Design review of a minibinder against a Tychonema bourrellyi nucleotidyltransferase domain-containing protein

The starting design is an 88-residue helical minibinder that rests its second and third helices against a nucleotidyltransferase domain-containing protein from Tychonema bourrellyi. All structures and binding effects here are computed estimates, untested by experiment.

Target sequence: MCEFEHLTSQIINNFGSELVAVLGYGSRINNRKAVDAFSDYDITVVFSDYPNNHFPDLPIYADVTMVFLSEIELTGVELFRLDGHGAYYLYVLAHAVALYGSNPFSNFAARLDTDSVNMSLREQIVAYCWKLQRIVIQPQTNRKWRDIRKYSLRMAQNYYFLVKGICCEVFWDLSYVECVAELCKVLILEDKFASYLIKSAQYPERLEIKEVLEYAALLKAKVAIKDG

Starting design: GELSVAGMSREDAFDKITEFLMDHYKKKRGAEELDQETRDDILLLVAAILASVRSKEDLKAALQDIKKDHNIDEEDFQNLLRDLFGDN

Modelled complex:
């Protein structure tokens, strides 16, 4: 929390009255059991319109997204453009902590139609498939395997929201294993893919490229627009 | 169905088997609470069981293996089966 306050102060000092809000979210706010050495400080800075000042120099561990209310006139598709996380981040932003100002997204879910949210969830599942395809060819690092685990989880969580609806806070205060257990409990997955999620939570560095690609391809196939 | 409940609620079965195994290990170790590693192992075991089963028969067979592997006494095991399947 202290680091969030420090980052917020730098943002306030730079933008002043141009700011509507500064919102904190992510594992360091609402899933502390999943925090690791690679966890960023996730911040969304909300402006009513485009600011005049350049953004201040912030540390690399500050994962900052800008939102302009002047651009947000539509459904969850607009939130998809905020940071590439789509409707999952509708859920996150609606419950984000206001580090400064008021959270303008707290009632946003009531304004969105189900079809737009579901389209965004499907698009995010496809996007995570793409992310997994790109990351498997990168050099072997602890960050790579941690990100493969994270992307695999996020992909399944978007599918979970497609099945159960977005208004579920079920993953808050859960470890990675507890998240995988909840996913397996609710989703009827083939044994191979449940085993993949289990392995990714415990031993991501032991995943084979084929396993990652097959998991991503299957989950992408489940959300093909005309299958259901 | 694909993501809907078939015959027996998957979520109910998950919760009942998890609670049973948690209680079994608390009793076996004389502990009021289990460490996180043990809880995680139980959760992942139950997840794996339910991912592999397609029918009540499949689930019963998987649970028989669990009974053997985890040294679960017959009375406790029969109570679990009754909770899951009734008189079947």
């Amino acid at each position: 929390m202290c680091e969030f306050e420090h980052l917020t102060s730098q943002i306030i000092n730079n933008f002043g009255s141009e700011l509507v809000a500064v919102l904190g979210y992510g594992s360091r706010i609402n899933n502390r059991k999943a925090v690791d050495a690679f966890s960023d400080y996730d911040i969304t800075v909300v402006f009513s319109d485009y600011p005049n000042n350049h953004f201040p120099d912030l540390p690399i561990y500050a994962d900052v997204t800008m939102v302009f209310l002047s651009e947000i006139e539509l459904t969850g598709v607009e939130l998809f453009r905020l940071d590439g996380h789509g409707a999952y981040y509708l859920y996150v932003l609606a419950h984000a902590v206001a580090l400064y100002g008021s959270n303008p997204f707290s009632n946003f879910a009531a304004r969105l139609d189900t079809d737009s949210v579901n389209m965004s969830l499907r698009e995010q599942i496809v996007a995570y498939c793409w992310k997994l395809q790109r990351i498997v060819i990168q050099p072997q690092t602890n960050r790579k395997w941690r990100d493969i685990r994270k992307y695999s989880l996020r992909m399944a969580q978007n599918y979970y929201f497609l099945v159960k609806g977005i208004c579920c806070e079920v993953f808050w205060d859960l470890s990675y294993v507890e998240c995988v257990a909840e996913l397996c409990k609710v989703l009827i997955l083939e044994d191979k893919f449940a085993s993949y999620l289990i392995k990714s939570a415990q031993y991501p560095e032991r995943l084979e490229i084929k396993e990652v690609l097959e998991y991503a391809a299957l989950l992408k196939a489940k959300v093909a627009i005309k299958d259901g | 169905g694909e993501l809907s409940v078939a015959g027996m609620s998957r979520e109910d079965a998950f919760d009942k088997i998890t609670e049973f195994l948690m209680d079994h290990y608390k009793k076996k170790r004389g502990a009021e609470e289990l460490d996180q590693e043990t809880r995680d192992d139980i959760l992942l075991l139950v997840a794996a069981i339910l991912a592999s089963v397609r029918s009540k028969e499949d689930l019963k067979a998987a649970l028989q293996d669990i009974k053997k592997d985890h040294n679960i006494d017959e009375e406790d095991f029969q109570n679990l089966l009754r909770d899951l399947f009734g008189d079947n």

On binder helix 2, Glu11 and Asp15 form salt bridges with target Lys164 and Lys185, while Phe14 lies against target Ala181 and Lys185. On helix 3, Asp40, Leu43, Leu44 and Ala47 cover a partly nonpolar target surface around Val177, Ala181, Cys184 and Ile198. Each candidate is built from the template, the best design so far, and compared with it. All changes are in the binder.

The first candidate combines D15K and L44I. Asp15 pairs with target Lys185, and Leu44 contacts target Val177, Ile198 and Gln202. The variant is predicted to be a far weaker binder, with no reliable placement on the target. Setting lysine against lysine plausibly turns attraction into repulsion, though the branched isoleucine may also fit poorly.

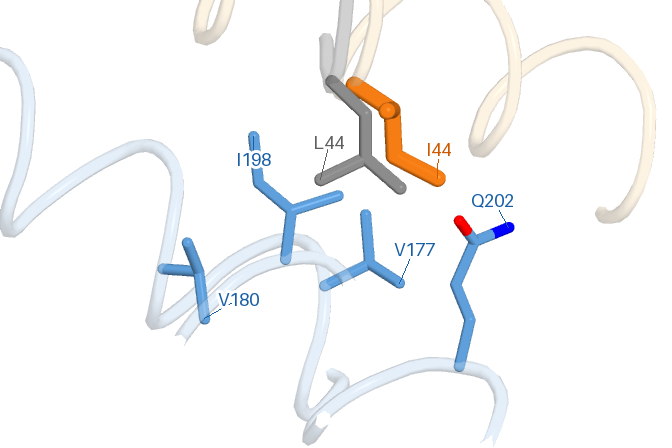
L44I beside target Val177, Ile198 and Gln202, with the old side chain gray, the new one orange and target residues blue. Here and below, any dashes link polar atoms that lie close in one sampled model; the description keeps to bonds found in a majority of the models.

E11Q and D15H replace the acids paired with target Lys164 and Lys185. Put simply, the binder is expected to stick far less tightly. Its position becomes uncertain, probably because glutamine and histidine can hydrogen-bond but offer the lysines no negative charge.

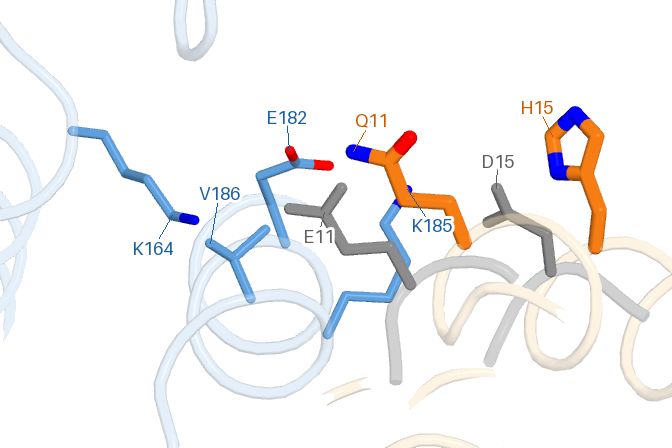
E11Q and D15H near target Lys164 and Lys185.

Next come D41E, A47H, A51I and R54H. Ala47 sits against target Cys184. The others only graze the target: Asp41 at Gln202, Ala51 at Leu189, Asp191 and Ala194, and Arg54 at Glu190. This variant binds far worse in the model and finds no dependable pose. A rigid, polar histidine may suit the Cys184 surface badly, but no change is isolated.

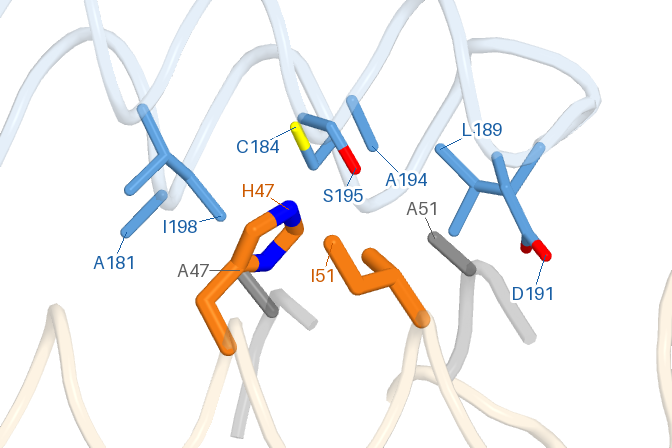
A47H and A51I with target Cys184, Asp191, Ala194 and Ile198.

E2Y, S4G, E11L and F14L alter the first two helices. Glu2 brushes target Ile188, Ser4 has no steady partner, and Glu11 and Phe14 both lean on target Lys185. Following these changes, predicted binding is severely impaired and the docking is unresolved. Losing both the charge facing target Lys164 and the broad aromatic ring is a likely cause.

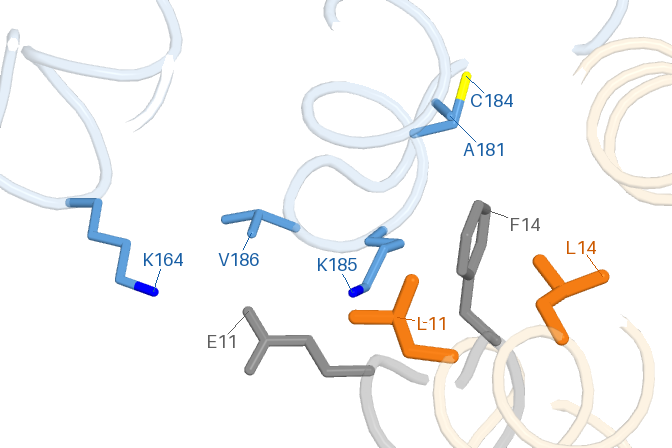
E11L and F14L near target Lys164, Ala181 and Lys185.

R54K and Q64A affect a loop arginine that just reaches target Glu190 and a helix 4 glutamine with no lasting target contact. Predicted binding is essentially unchanged, and the template stays. Neither new residue engages the target, suggesting that the arginine's faint contact contributes little here.

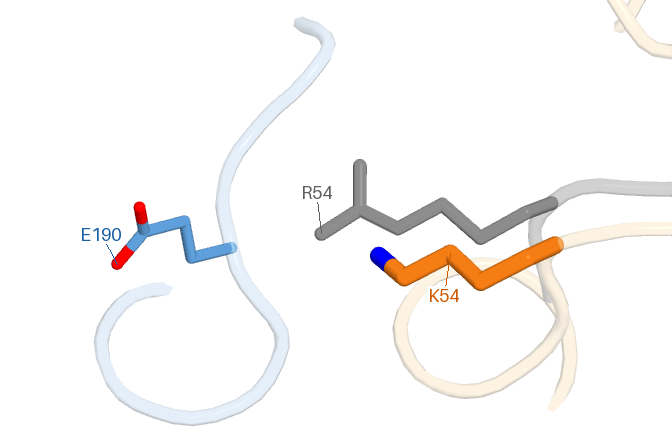
R54K near target Glu190.

L3A comes with E11F. Leu3 has no regular partner on the target, whereas Glu11 bridges to target Lys164 and contacts Lys185 and Val186. Benchmarked against the template, the variant ranks far lower for predicted binding. No clear complex emerges. Phenylalanine cannot replace the salt bridge, although trimming Leu3 could also disturb the binder's own packing.

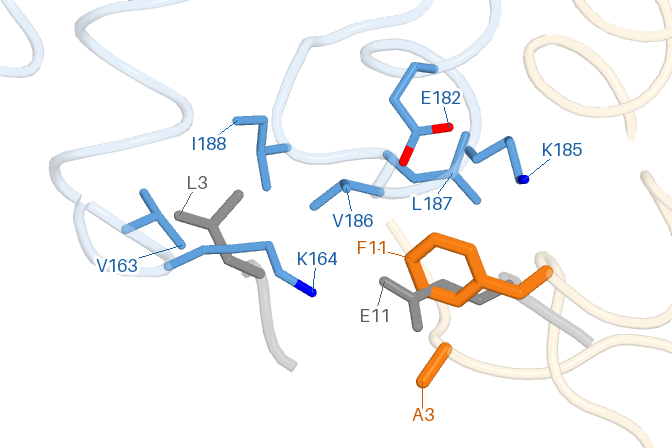
E11F and L3A with target Lys164, Lys185, Val186 and Ile188.

Another candidate carries E2M, L3M, F14I and D40M. Glu2 and Leu3 have little or no target contact, Phe14 covers target Ala181 and Lys185, and Asp40 touches target Val177 close to the like-charged Glu178. It is modeled as a much weaker binder, without a trustworthy pose. Any relief of charge repulsion may be outweighed by losing the ring at position 14 or the short polar group at 40.

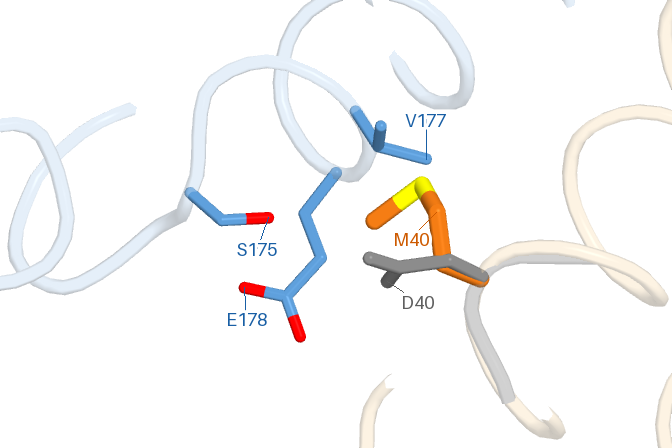
D40M near target Ser175, Val177 and Glu178, with the variant laid onto the template's pose.

E11G and F14W replace the acid paired with target Lys164 and the ring over target Ala181 and Lys185. The binder is predicted to stick less tightly. Gly11 only skims target Lys185, while Trp14 keeps the old contacts and adds target Cys184. The larger ring apparently does not make up for the lost salt bridge and glycine's poor helix propensity.

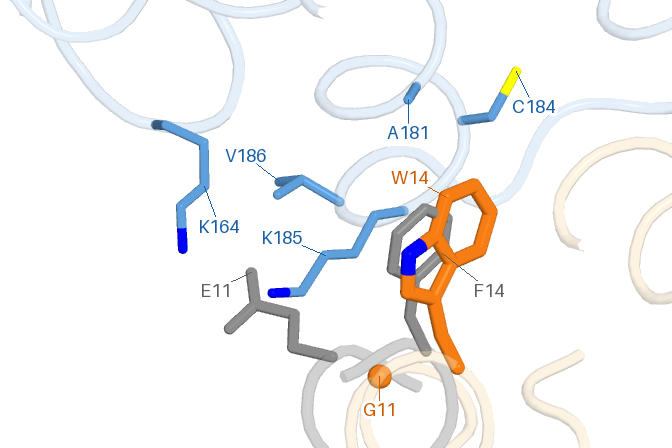
F14W and E11G with target Lys164, Ala181, Cys184 and Lys185.

S4A, R10M, D40S and A47G follow. Ser4 makes no steady contact, Arg10 lightly touches target Cys184, Lys185, Leu187 and Ile188, and Asp40 and Ala47 meet target Val177 and Cys184 respectively. The computed result is much worse binding, with no settled orientation. Glycine may loosen helix 3 while removing its contact with Cys184, but the other changes could share the blame.

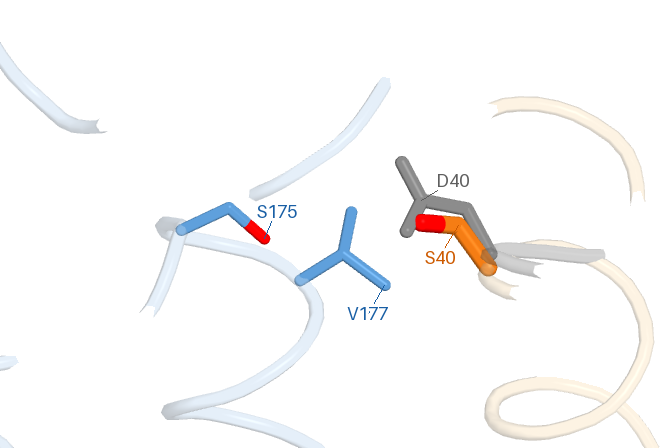
D40S near target Ser175 and Val177, with the variant laid onto the template's pose.

E2F and D40L put hydrophobic residues in place of the acid brushing target Ile188 and the acid beside target Val177 and Glu178. Following these changes, modeled binding drops sharply and the placement is unreliable. Asp40 may be useful despite its like-charged neighbor, though each candidate replacing it also carries other changes.

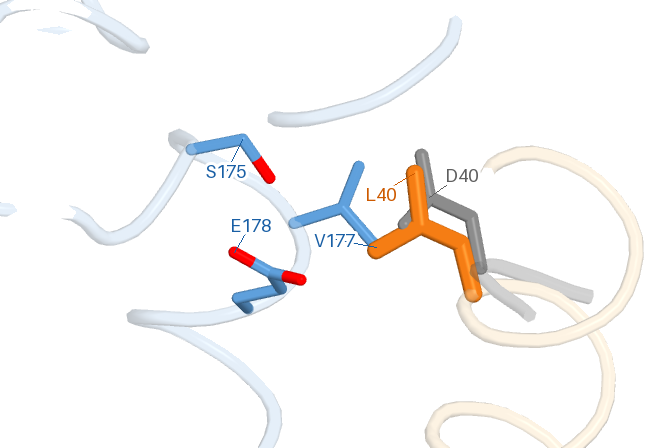
D40L beside target Ser175, Val177 and Glu178.

R10H and A51L act on two light contacts, Arg10 around target Cys184 and Leu187, and Ala51 around target Asp191 and Ala194. The pair is predicted to make a better binder, and this becomes the template. His10 hydrogen-bonds to the backbone of target Cys184 and rests against Lys185 and Leu187. Leu51 settles against target Asp191, Ala194 and Ser195. Elsewhere, binder Gln36 gains contact with target Lys33, and Glu11 loses its bridge to target Lys164. Firmer contacts at both changed sites probably explain the gain, though their shares are unknown.

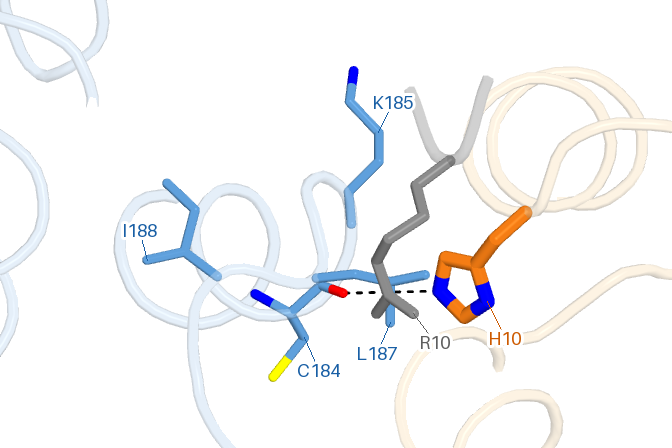
R10H with target Cys184, Lys185, Leu187 and Ile188.

F14W, D15N, Q36N and A48F are tried on this template. Phe14 covers target Ala181 and Lys185, and Asp15 pairs with that lysine. Gln36 touches target Lys33 and hydrogen-bonds to Glu178, while Ala48 grazes target Ile198. The variant ranks lower for predicted binding. Trp14 again reaches target Cys184, but Asn15 loses the salt bridge, the shorter Asn36 loses both partners, and Phe48 still only grazes. The missing polar contacts likely dominate, even though Asp40 no longer sits close to target Glu178.

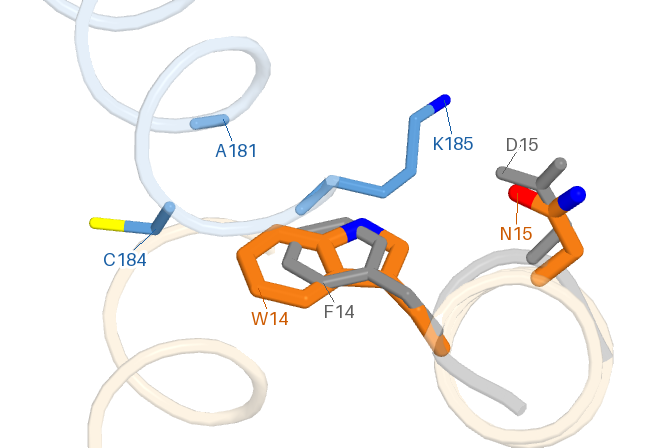
F14W and D15N near target Ala181, Cys184 and Lys185.

G1S and E2G alter the N-terminus, where Gly1 skims target Leu187 and Asp191 and Glu2 now has no steady partner. The variant is predicted to be the stronger binder, and both changes carry forward. Ser1 keeps the same faint contacts and Gly2 adds none, so the contacts do not explain the gain.

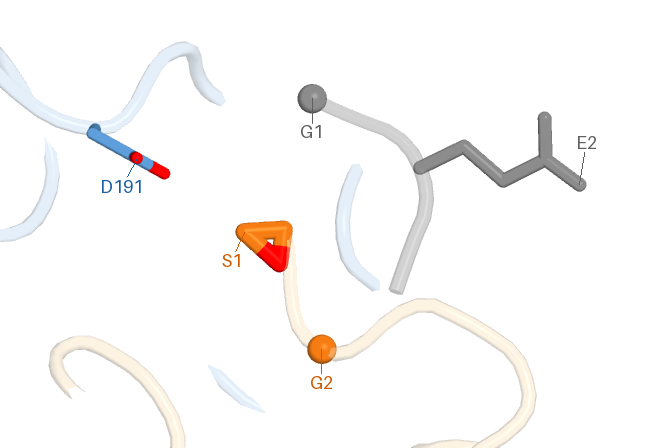
G1S and E2G near target Asp191.

I42A accompanies A47M. Ile42 has no consistent target contact, and Ala47 now meets target Cys184 and Ile198. The binder is expected to stick more tightly, making this the new template. Met47 keeps both partners and adds target Val180 and Ala181, while Ala42 makes no contact. Binder Gln36 gains target Ser175, and Leu44 loses target Ala201. A flexible, nonpolar chain plausibly fills this patch as histidine and glycine cannot, although I42A may contribute indirectly.

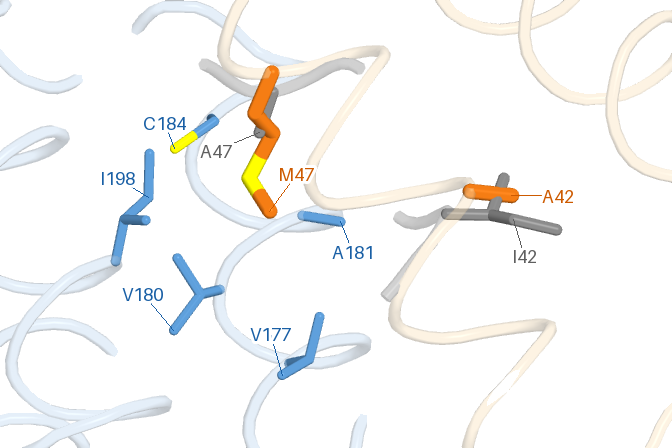
A47M and I42A with target Val180, Ala181, Cys184 and Ile198.

V53S and S55T change two loop residues with no stable target contact. The variant binds about the same in the model, and the template stays. The new side chains also stay clear of the target, which probably accounts for the tie.

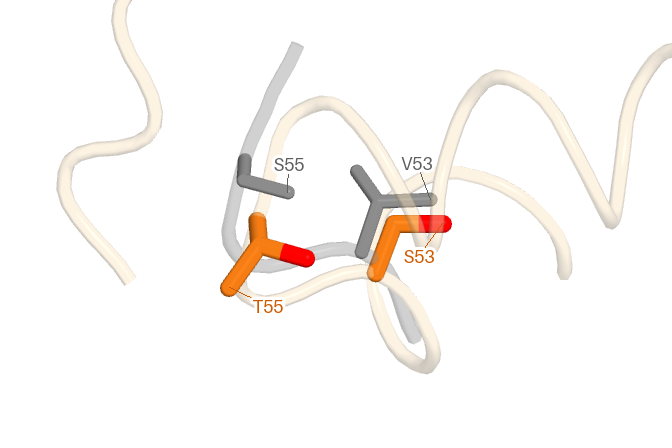
V53S and S55T, with no target residue close enough to draw.

K27E, A31V, L50M and I66A likewise replace residues without steady target partners. Following these changes, the complex shows improved predicted binding, and all four are kept. None of the new residues engages the target, though binder Asp15 now lies against target Lys185 as well as pairing with it. A subtle shift in the binder's fold is possible, but the cause is unclear.

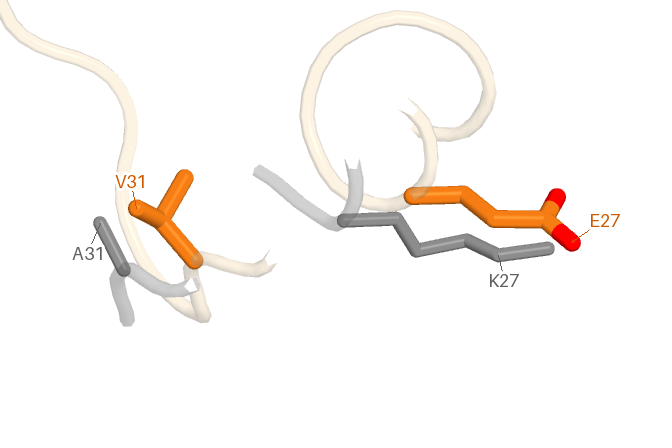
K27E and A31V, with no target residue close enough to draw.

This candidate is the best overall, with a confidently modeled interface and far better predicted binding than the start. It carries G1S, E2G, R10H, K27E, A31V, I42A, A47M, L50M, A51L and I66A.

Final design: SGLSVAGMSHEDAFDKITEFLMDHYKEKRGVEELDQETRDDALLLVMAIMLSVRSKEDLKAALQDAKKDHNIDEEDFQNLLRDLFGDN

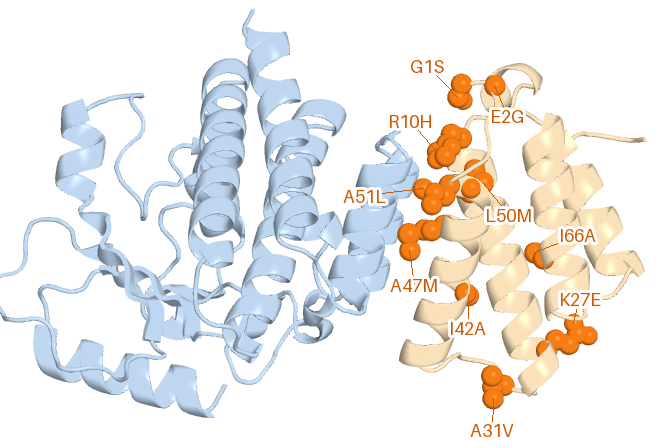
The whole final complex, with the target pale blue, the binder pale orange and side chains that differ from the start as orange spheres.

For this target, the predictions favor a nonpolar center bordered by complementary polar groups. On binder helix 2, they favor acids at 11 and 15 for target Lys164 and Lys185, with both bridges present in the final model. His10 suits the backbone of target Cys184, and Phe14 covers target Ala181, Cys184 and Lys185. On helix 3, they favor Leu43, Leu44 and a long, flexible Met47 across target Val177, Val180, Ala181, Cys184 and Ile198, with Leu51 against target Asp191. At the edges, binder Gln36 hydrogen-bonds to target Lys33 and Glu178, Asp40 hydrogen-bonds to target Ser175, and Arg39 and Arg54 pair with target Glu178 and Asp191 respectively.

The predictions argue against neutralizing or reversing the acids at 11 and 15, replacing Phe14 or Asp40, shortening Gln36, or putting glycine or histidine at 47. Every candidate combines changes, so these preferences are inferences from groups, and no single substitution is shown to be responsible.